A minibinder against an OsmC-like protein

The target is an OsmC-like protein from Bacilli, and the sequence used here may be a single domain of it. Its binding site combines helical surface with neighboring loops and offers aromatic rings, polar and acidic side chains, and exposed backbone. The binder is a helical miniprotein of 94 residues.

Target sequence: MYKAQGTIKEGFTTTAVTSSGGKYKMFIEENSDGPMDLFSVAYVGCISMCAKGYFLRTYTLKNLQLNVELTVDYDNKKIVADIYVDRTEEQLACGDRQGVLDNIKLRCKVSHLLTSDLDINYNVKPLKK

Starting binder sequence: NNNYSKKDLDEAKDAFEDVKDDLKDFIKNGKLSGKSKEELEKAVKTLEDFFGAEDKDKFDREAVLEAARNQLLYRGKFPKADQANLKKLLQALN

This is the structural model for those sequences.
């Protein structure tokens, strides 16, 4: 079970504390972190952990580096995750692309709470040069 | 000492022998980049040398595991039976 407690007083600046003791601050202003930014952080974290978990389970690789870039387009109900892994395109085509995708869809609990009308696209790519 | 059981070595060797000819054929006839071809050739040679050696303790454990991983990377180019053997090879050596 996950719990969080929020406090809002002056203006719309909000402080939140999780049951594990994590503390977060949210703002309403443009170019500041708001609720959608914290949602995006939670989701990108979940994707990153699930992608790495696939390589750990498949290859017993504990130290594989990967990067995830997440875009959440609220107005179009579209989410795009670009997942950069230390694999060539040739290697990804041979099973790892699908394996990463399958593991994210199976294990990412954050995504399991999302509505079915979202257009979610995961793109597995080689690391950027 | 690499802590292999006889059962694990026998399973790994059998899995490798069951895919080895298809791996060599794929290296020769597959559409691989030159770098991928060289890396897969090295992986096959490493495992051939390992399983053929009288003294397996001469081999670096991580190098042997990496050779098995480098073959598993290409599993999608093979029939399901070969894919299963590539997985067994890595599992038995791990």
């Amino acid at each position: 079970m996950y719990k969080a407690q929020g406090t809002i007083k002056e203006g719309f600046t909000t402080t939140a504390v999780t049951s594990s003791g994590g503390k977060y601050k949210m703002f309403i202003e443009e170019n500041s972190d708001g609720p959608m930014d914290l949602f995006s952080v939670a989701y990108v974290g979940c994707i990153s952990m699930c992608a790495k978990g696939y390589f750990l389970r498949t290859y017993t690789l504990k130290n594989l580096q990967l990067n995830v870039e997440l875009t959440v387009d609220y107005d179009n109900k579209k989410i795009v995750a670009d997942i950069y892994v230390d694999r060539t395109e040739e290697q990804l085509a041979c099973g790892d692309r699908q394996g990463v995708l399958d593991n994210i869809k199976l294990r990412c609990k954050v995504s399991h709470l999302l509505t079915s009308d979202l257009d979610i696209n995961y793109n597995v790519k080689p690391l950027k040069k | 000492n690499n802590n292999y059981s006889k059962k694990d070595l026998d399973e790994a060797k059998d899995a490798f022998e069951d895919v080895k000819d298809d791996l060599k054929d794929f290296i020769k006839n597959g559409k691989l980049s030159g770098k991928s071809k060289e890396e897969l050739e090295k992986a096959v040679k490493t495992l051939e040398d390992f399983f053929g050696a009288e003294d397996k303790d001469k081999f670096d454990r991580e190098a042997v595991l990496e050779a098995a991983r480098n073959q598993l990377l290409y599993r999608g180019k093979f029939p399901k039976a070969d894919q299963a053997n590539l997985k067994k090879l890595l599992q038995a050596l791990n």

On the target, Tyr54, Thr58, Tyr59, Glu90, Gln91 and Asp96 lie in helices, while Thr60, Leu61, Cys94 and Gly95 lie in loops. The binder meets them mainly through its third helix. All structures and effects on binding here come from prediction, so they are plausible estimates and not measurements. Every substitution is in the binder, and each mutant is built on and compared with the best design so far.

The first mutant is p.Leu73Gly + p.Tyr74Thr + p.Asn94Gln. In helix 3, Leu73 packs against target Tyr59, Arg87 and Gln91, and Tyr74 against target Glu90, while Asn94 at the chain's end touches target Thr60. The calculation strongly disfavors the combination. No reliable bound arrangement emerges. Shrinking adjacent interface residues probably removes too much packing surface, though the three effects cannot be separated.

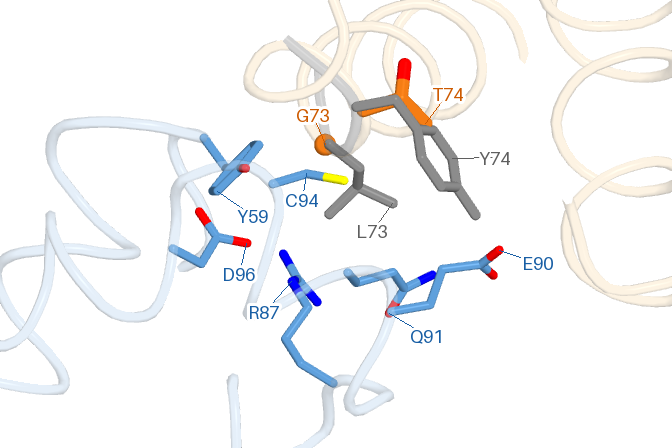
Substitutions p.Leu73Gly and p.Tyr74Thr are overlaid on the earlier pose near target Tyr59, Arg87, Glu90 and Gln91, with old side chains gray, new ones orange and target residues blue. Throughout, dashed lines are the polar contacts of just the one model drawn; the discussion ignores those that don't recur across predictions.

In p.Glu39Asn + p.Leu72Val + p.Leu90Phe, the leucines being replaced, in helices 3 and 4, both rest on target Tyr59, and Glu39 of helix 2 only grazes target Gln91. This mutant is heavily disfavored, and its position on the target is uncertain. A shorter, branched valine and a bulkier phenylalanine may together spoil the fit around the tyrosine ring, but no single substitution can be blamed.

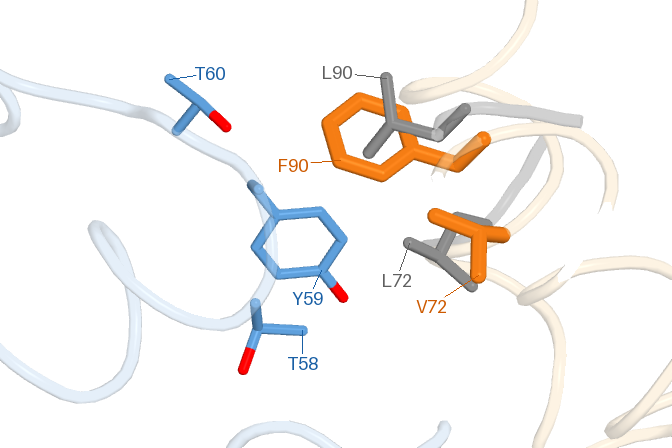
Substitutions p.Leu72Val and p.Leu90Phe are shown with target Thr58, Tyr59 and Thr60.

The substitution p.Leu32Lys changes a loop residue that has only a glancing contact with target Glu90. It is strongly disfavored, leaving no dependable model of the complex. A positive charge near a glutamate might seem attractive, and so faint an original contact does not explain the loss. Perhaps the leucine helps shape the binder's own loop, where the next residue, Ser33, hydrogen-bonds to target Glu90.

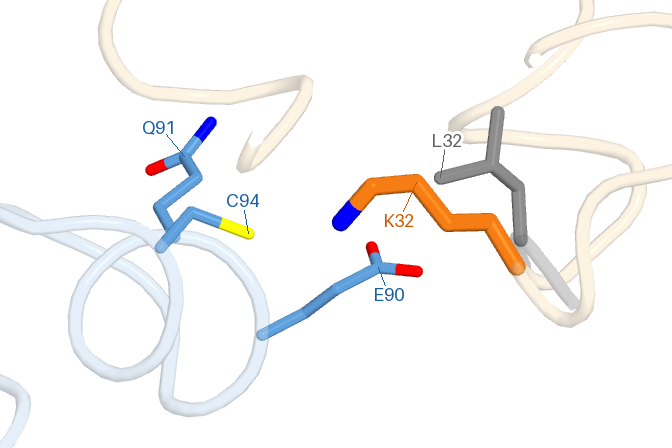
Substitution p.Leu32Lys is overlaid on the earlier pose beside target Glu90, Gln91 and Cys94.

Next comes p.Ser36Asp + p.Leu72Tyr + p.Leu73Gly. Ser36, in helix 2, hydrogen-bonds to target Glu90, and both leucines lie against target Tyr59, with Leu73 also reaching target Arg87 and Gln91. The calculation disfavors this set and cannot place the binder with confidence. Aspartate would bring a negative charge close to the glutamate, and glycine gives up a packing side chain. Either could contribute, and the tyrosine's own effect is hidden among them.

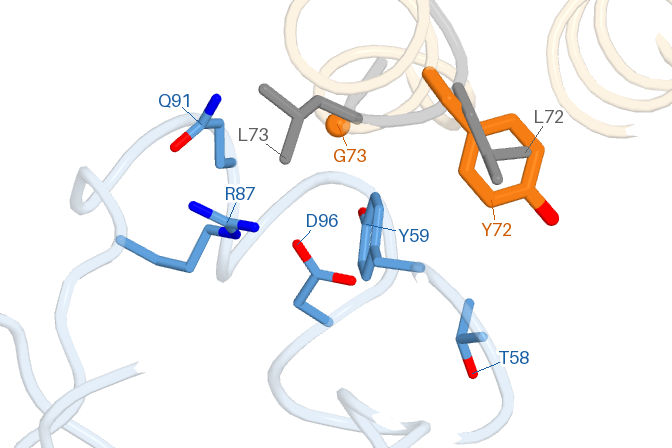
Substitutions p.Leu73Gly and p.Leu72Tyr are shown with target Thr58, Tyr59, Arg87 and Gln91.

Arg69 of helix 3, changed in p.Arg69Ile, hydrogen-bonds to the backbone of target Tyr59 and lies along that residue and target Leu61. The mutant is strongly disfavored by the calculation, with no convincing docked structure. Isoleucine keeps hydrocarbon surface but is shorter and has no side-chain donor, which suggests that nonpolar packing alone is insufficient here.

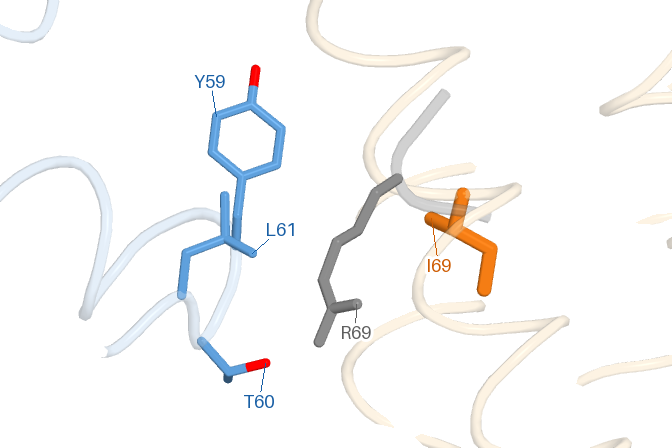
Substitution p.Arg69Ile is overlaid on the earlier pose next to target Tyr59, Thr60 and Leu61.

With p.Leu72Tyr alone, the only residue replaced is the helix 3 leucine that leans on target Tyr59. The calculation favors this mutant, which becomes the best design so far. Tyr72 covers target Thr58 as well as Tyr59. Elsewhere, binder Arg69 gains a hydrogen bond to the backbone of target Thr60, and binder Tyr74 gains one to target Gln91. The broad ring probably fills this surface more fully and settles the helix against it. The earlier mutant containing this tyrosine thus seems to have suffered from its other substitutions.

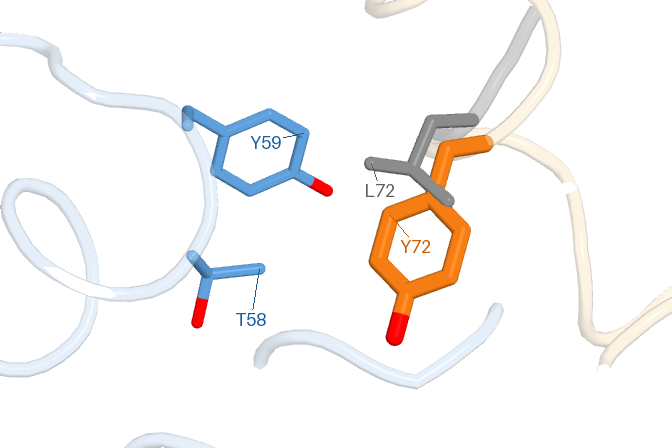
Substitution p.Leu72Tyr is shown against target Thr58 and Tyr59.

In p.Arg69Gln, the outgoing arginine now bonds to the backbone of both target Tyr59 and Thr60, while still lying against Tyr59 and Leu61. Glutamine is heavily disfavored, and the binder has no well-defined placement. An amide can donate hydrogen bonds, but it seemingly cannot replace the reach and positive charge of a guanidinium group.

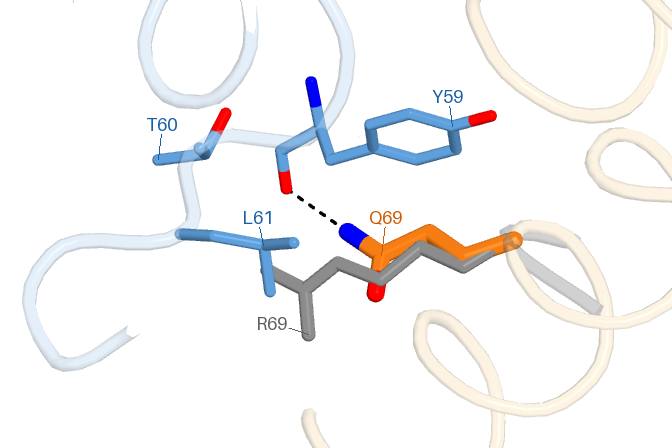
Substitution p.Arg69Gln is shown with target Tyr59, Thr60 and Leu61.

The mutant p.Leu90Trp enlarges the helix 4 residue that contacts target Tyr59. It is disfavored by the calculation. Trp90 keeps that contact and adds a hydrogen bond to the backbone of target Thr58. However, binder Arg69 loses its bonds to the target backbone, and binder Tyr72 no longer touches target Thr58. The indole appears to crowd its neighbors, making its new bond at the expense of more useful interactions.

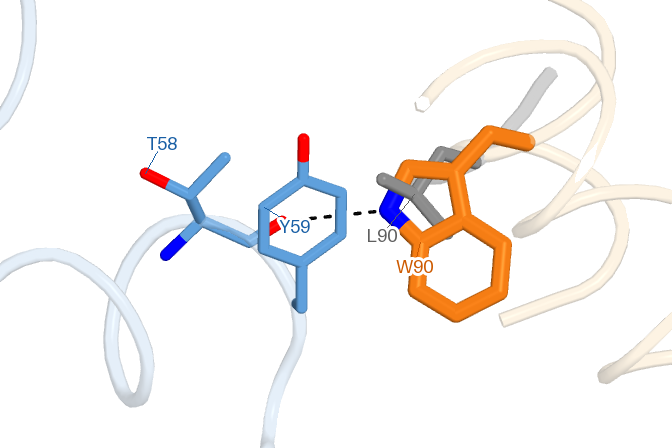
Substitution p.Leu90Trp is shown beside target Thr58 and Tyr59.

With p.Arg69Trp, an aromatic residue replaces the arginine that engages the backbone of target Tyr59 and Thr60 and packs against Leu61. The calculation comes out strongly against it and yields no trustworthy complex. Tryptophan offers size and a donor, but it is rigid and uncharged. Taken with isoleucine and glutamine, this points to a need for arginine's combination of length, flexibility and charged donors.

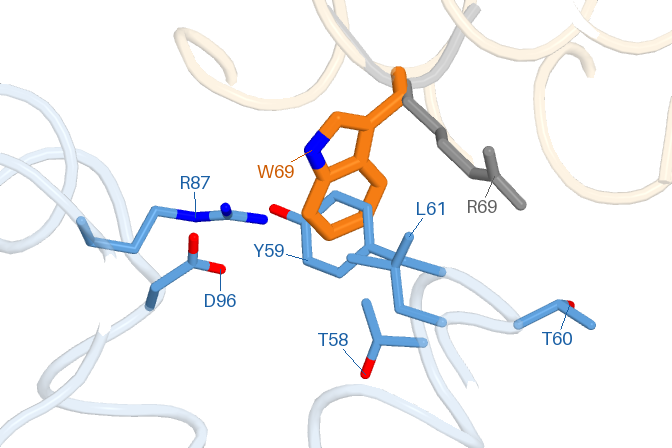
Substitution p.Arg69Trp is overlaid on the earlier pose near target Thr58, Tyr59, Thr60 and Leu61.

Lys77 of helix 3 rests against target Cys94, and p.Lys77Leu removes its charge. The calculation is essentially indifferent, so lysine is retained. Leu77 touches the same cysteine. The contact probably uses the hydrocarbon part of the side chain, which either residue can supply.

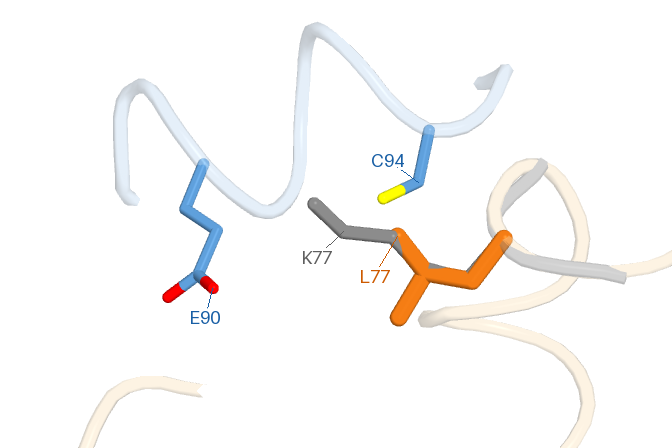
Substitution p.Lys77Leu is shown with target Glu90 and Cys94.

The mutant p.Asn3Ser + p.Thr46Ile + p.Leu73Gly alters two residues without lasting target contacts, in the opening loop and helix 2, along with the leucine that now packs against target Tyr59 and Gln91. This combination is disfavored. Ser3 and Ile46 also stay clear of the target, Gly73 merely brushes target Tyr59, Gln91 and Cys94, and binder Tyr74 loses its hydrogen bond to target Gln91. Lost packing at position 73 is a plausible cause, although the other substitutions could affect the binder's fold.

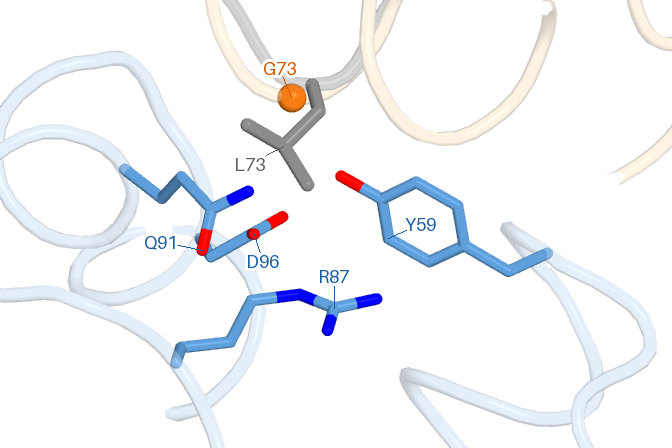
Substitution p.Leu73Gly is shown with target Tyr59, Arg87, Gln91 and Asp96.

The same leucine, lying against target Tyr59 and Gln91, is replaced in p.Leu73Pro. Proline is favored by the calculation and is carried forward alongside Tyr72. Pro73 packs against both target residues, while binder Tyr74 gives up its hydrogen bond and packing with target Gln91. The contacts alone do not account for the gain. Proline often disrupts helices, but here its ring may fix a suitable local backbone shape while keeping a nonpolar surface, neither of which glycine can do.

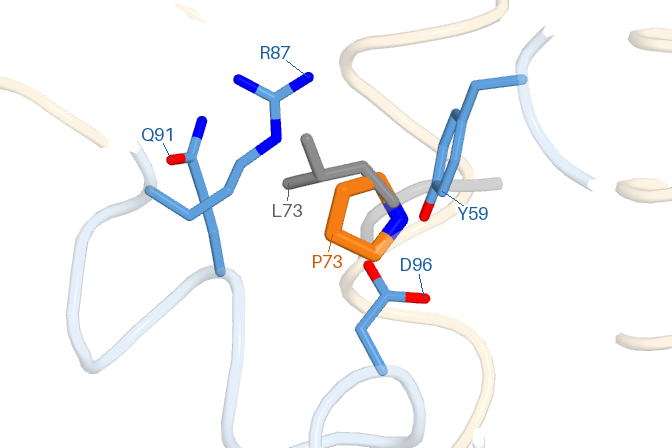
Substitution p.Leu73Pro is shown with target Tyr59, Arg87, Gln91 and Asp96.

In helix 4, p.Ala92Ser changes a residue that has no persistent contact with the target. The result is neutral, and alanine stays. Ser92 makes no steady contact either, so the added hydroxyl presumably has little bearing on recognition.

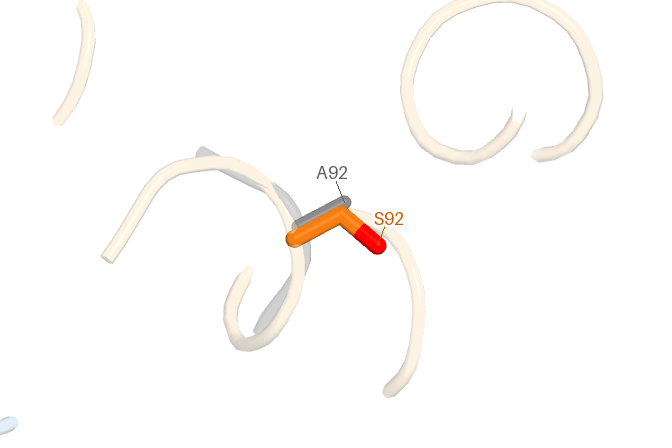
Substitution p.Ala92Ser is shown, with no target residue near enough to draw.

The substitution p.Tyr72Asn exchanges the ring covering target Thr58 and Tyr59 for a small amide. The calculation disfavors it sharply and finds no credible binding arrangement. Asparagine probably leaves this surface uncovered, consistent with the idea that tyrosine surpasses leucine through broader packing.

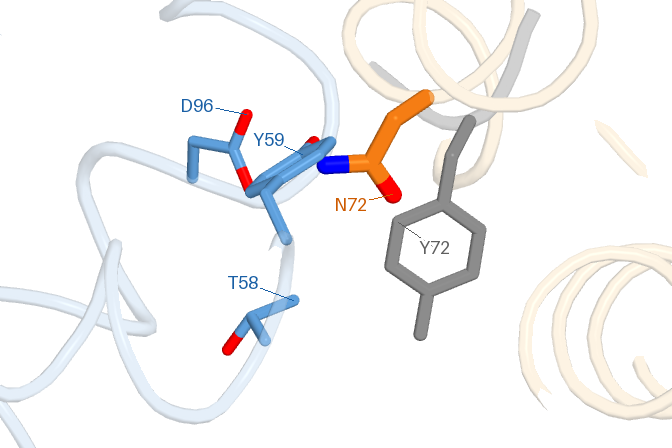
Substitution p.Tyr72Asn is overlaid on the earlier pose beside target Thr58, Tyr59 and Asp96.

In p.Tyr72Met + p.Arg75Val + p.Leu90Asn, Tyr72 and Leu90 both contact target Tyr59, and Tyr72 also touches target Thr58. Arg75 of helix 3 forms a salt bridge with target Asp96, hydrogen-bonds to target Tyr54 and the backbone of Gly95, and packs against that glycine. The mutant is strongly disfavored, and its bound structure is unresolved. Valine can make none of the arginine's polar interactions, but the packing around target Tyr59 changes too, so the cost cannot be apportioned.

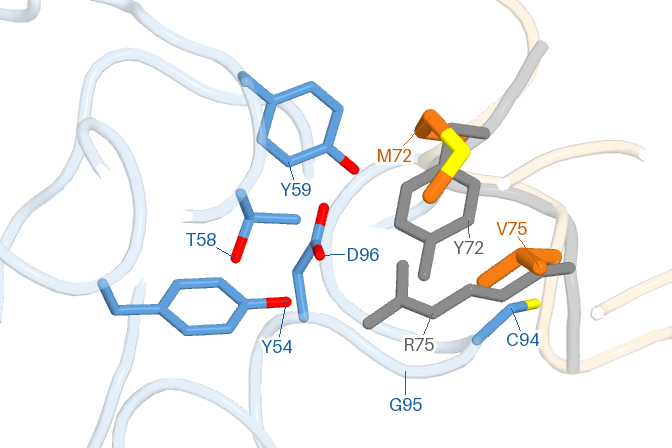
Substitutions p.Arg75Val and p.Tyr72Met are overlaid on the earlier pose among target Tyr54, Thr58, Tyr59, Gly95 and Asp96.

The mutant p.Leu32Tyr returns to the loop leucine that skims target Glu90. Tyrosine is disfavored here. It scarcely touches the glutamate either, but the surrounding contacts shift. Binder Ser36 loses its hydrogen bond to target Glu90, binder Tyr74 moves from Glu90 to pack and bond with target Gln91, and binder Lys77 comes to rest on Glu90. Together with the lysine result, this suggests that Leu32 acts indirectly, positioning the residues that face the glutamate.

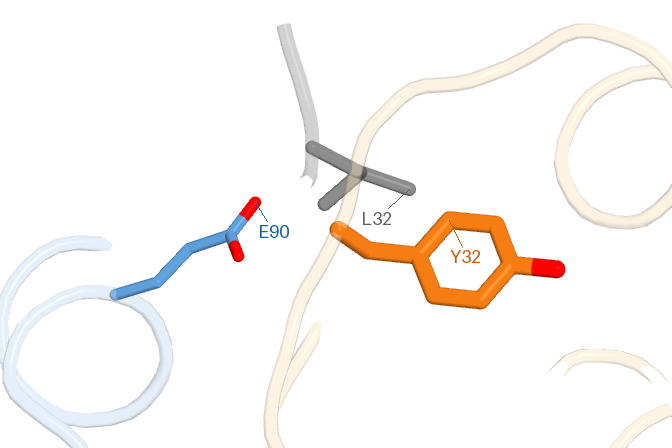
Substitution p.Leu32Tyr is shown near target Glu90.

All three residues changed in p.Glu66Asp + p.Asn70Thr + p.Gln71Ala lie in helix 3, and none has a stable contact with the target. The calculation favors the set, making it the best design so far. The new residues also lack steady contacts, so the interface offers no direct explanation. They may adjust the helix that presents Arg69, Tyr72 and Pro73, but none can be credited individually.

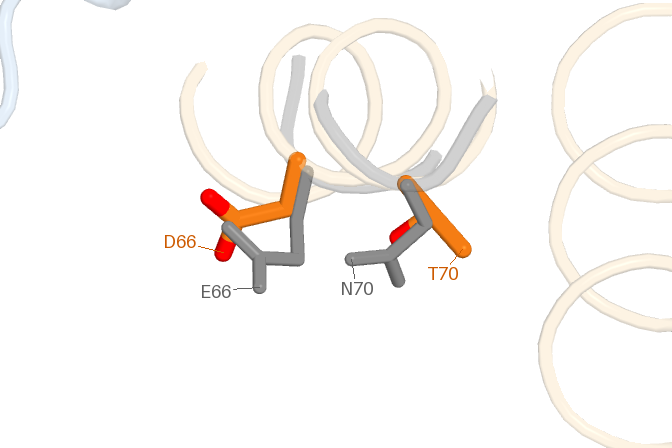
Substitutions p.Glu66Asp and p.Asn70Thr are shown, with no target residue within drawing range.

The mutant p.Arg75Lys + p.Gly76Asp + p.Leu90Ala replaces the arginine that engages target Tyr54, Gly95 and Asp96, the adjacent glycine whose backbone bonds to that of target Cys94, and the leucine on target Tyr59. It is strongly disfavored by the calculation, and no secure placement is found. Lysine keeps the charge but not the branched donor group, aspartate may hinder the close backbone approach, and alanine offers less packing. Any of these could be responsible.

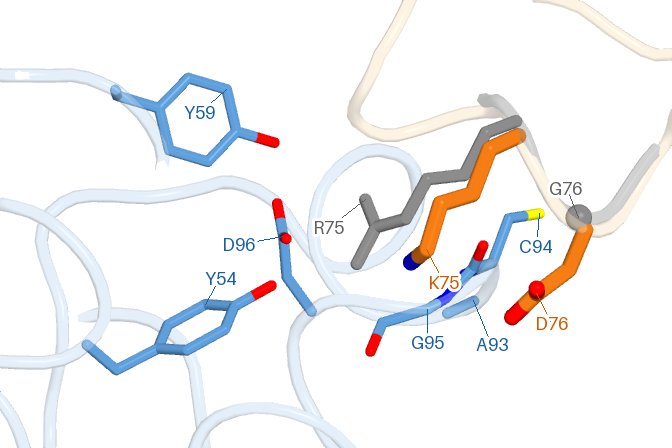
Substitutions p.Arg75Lys and p.Gly76Asp are overlaid on the earlier pose near target Tyr54, Cys94, Gly95 and Asp96.

The best design overall carries p.Glu66Asp + p.Asn70Thr + p.Gln71Ala + p.Leu72Tyr + p.Leu73Pro. The calculation strongly favors it over the starting binder and predicts its interface with confidence.

Final binder sequence: NNNYSKKDLDEAKDAFEDVKDDLKDFIKNGKLSGKSKEELEKAVKTLEDFFGAEDKDKFDREAVLDAARTAYPYRGKFPKADQANLKKLLQALN

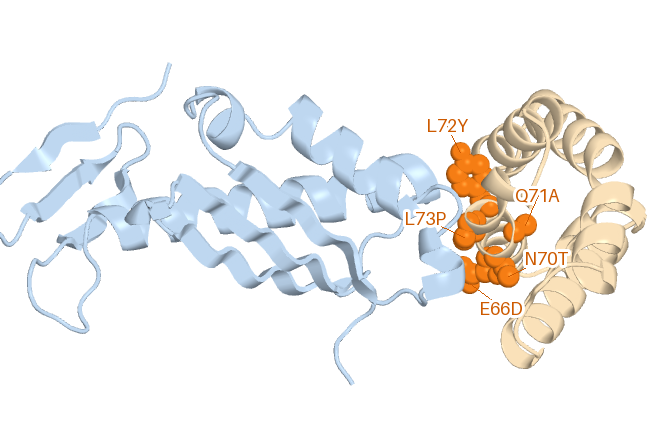
The whole final complex is shown with the target pale blue, the binder pale orange and the side chains that differ from the start as orange spheres.

The predictions favor a binder that surrounds target Tyr59 with well-fitted side chains: a broad aromatic at position 72 that also covers target Thr58, proline at 73 reaching target Gln91, and leucine at 90. They favor arginine at 69 for bonding to the backbone of target Tyr59 and Thr60. Binder Arg75 pairs with target Asp96 and bonds to Tyr54 and Gly95, and binder Gly76 meets target Cys94 backbone to backbone. Both seem worth keeping, although neither is tested alone. Target Glu90 is met by the hydrogen bonds of binder Ser33 and Ser36 and the ring of Tyr74, with Leu32 apparently supporting them. Position 77 accepts lysine or leucine.

The calculation argues against isoleucine, glutamine or tryptophan at 69, a small polar residue at 72, tryptophan at 90, and lysine or tyrosine at 32. Every mutant with glycine at 73 is also disfavored, though always with other substitutions present. Across this site, an added hydrogen bond is no assurance of better predicted binding when it comes at the cost of established contacts.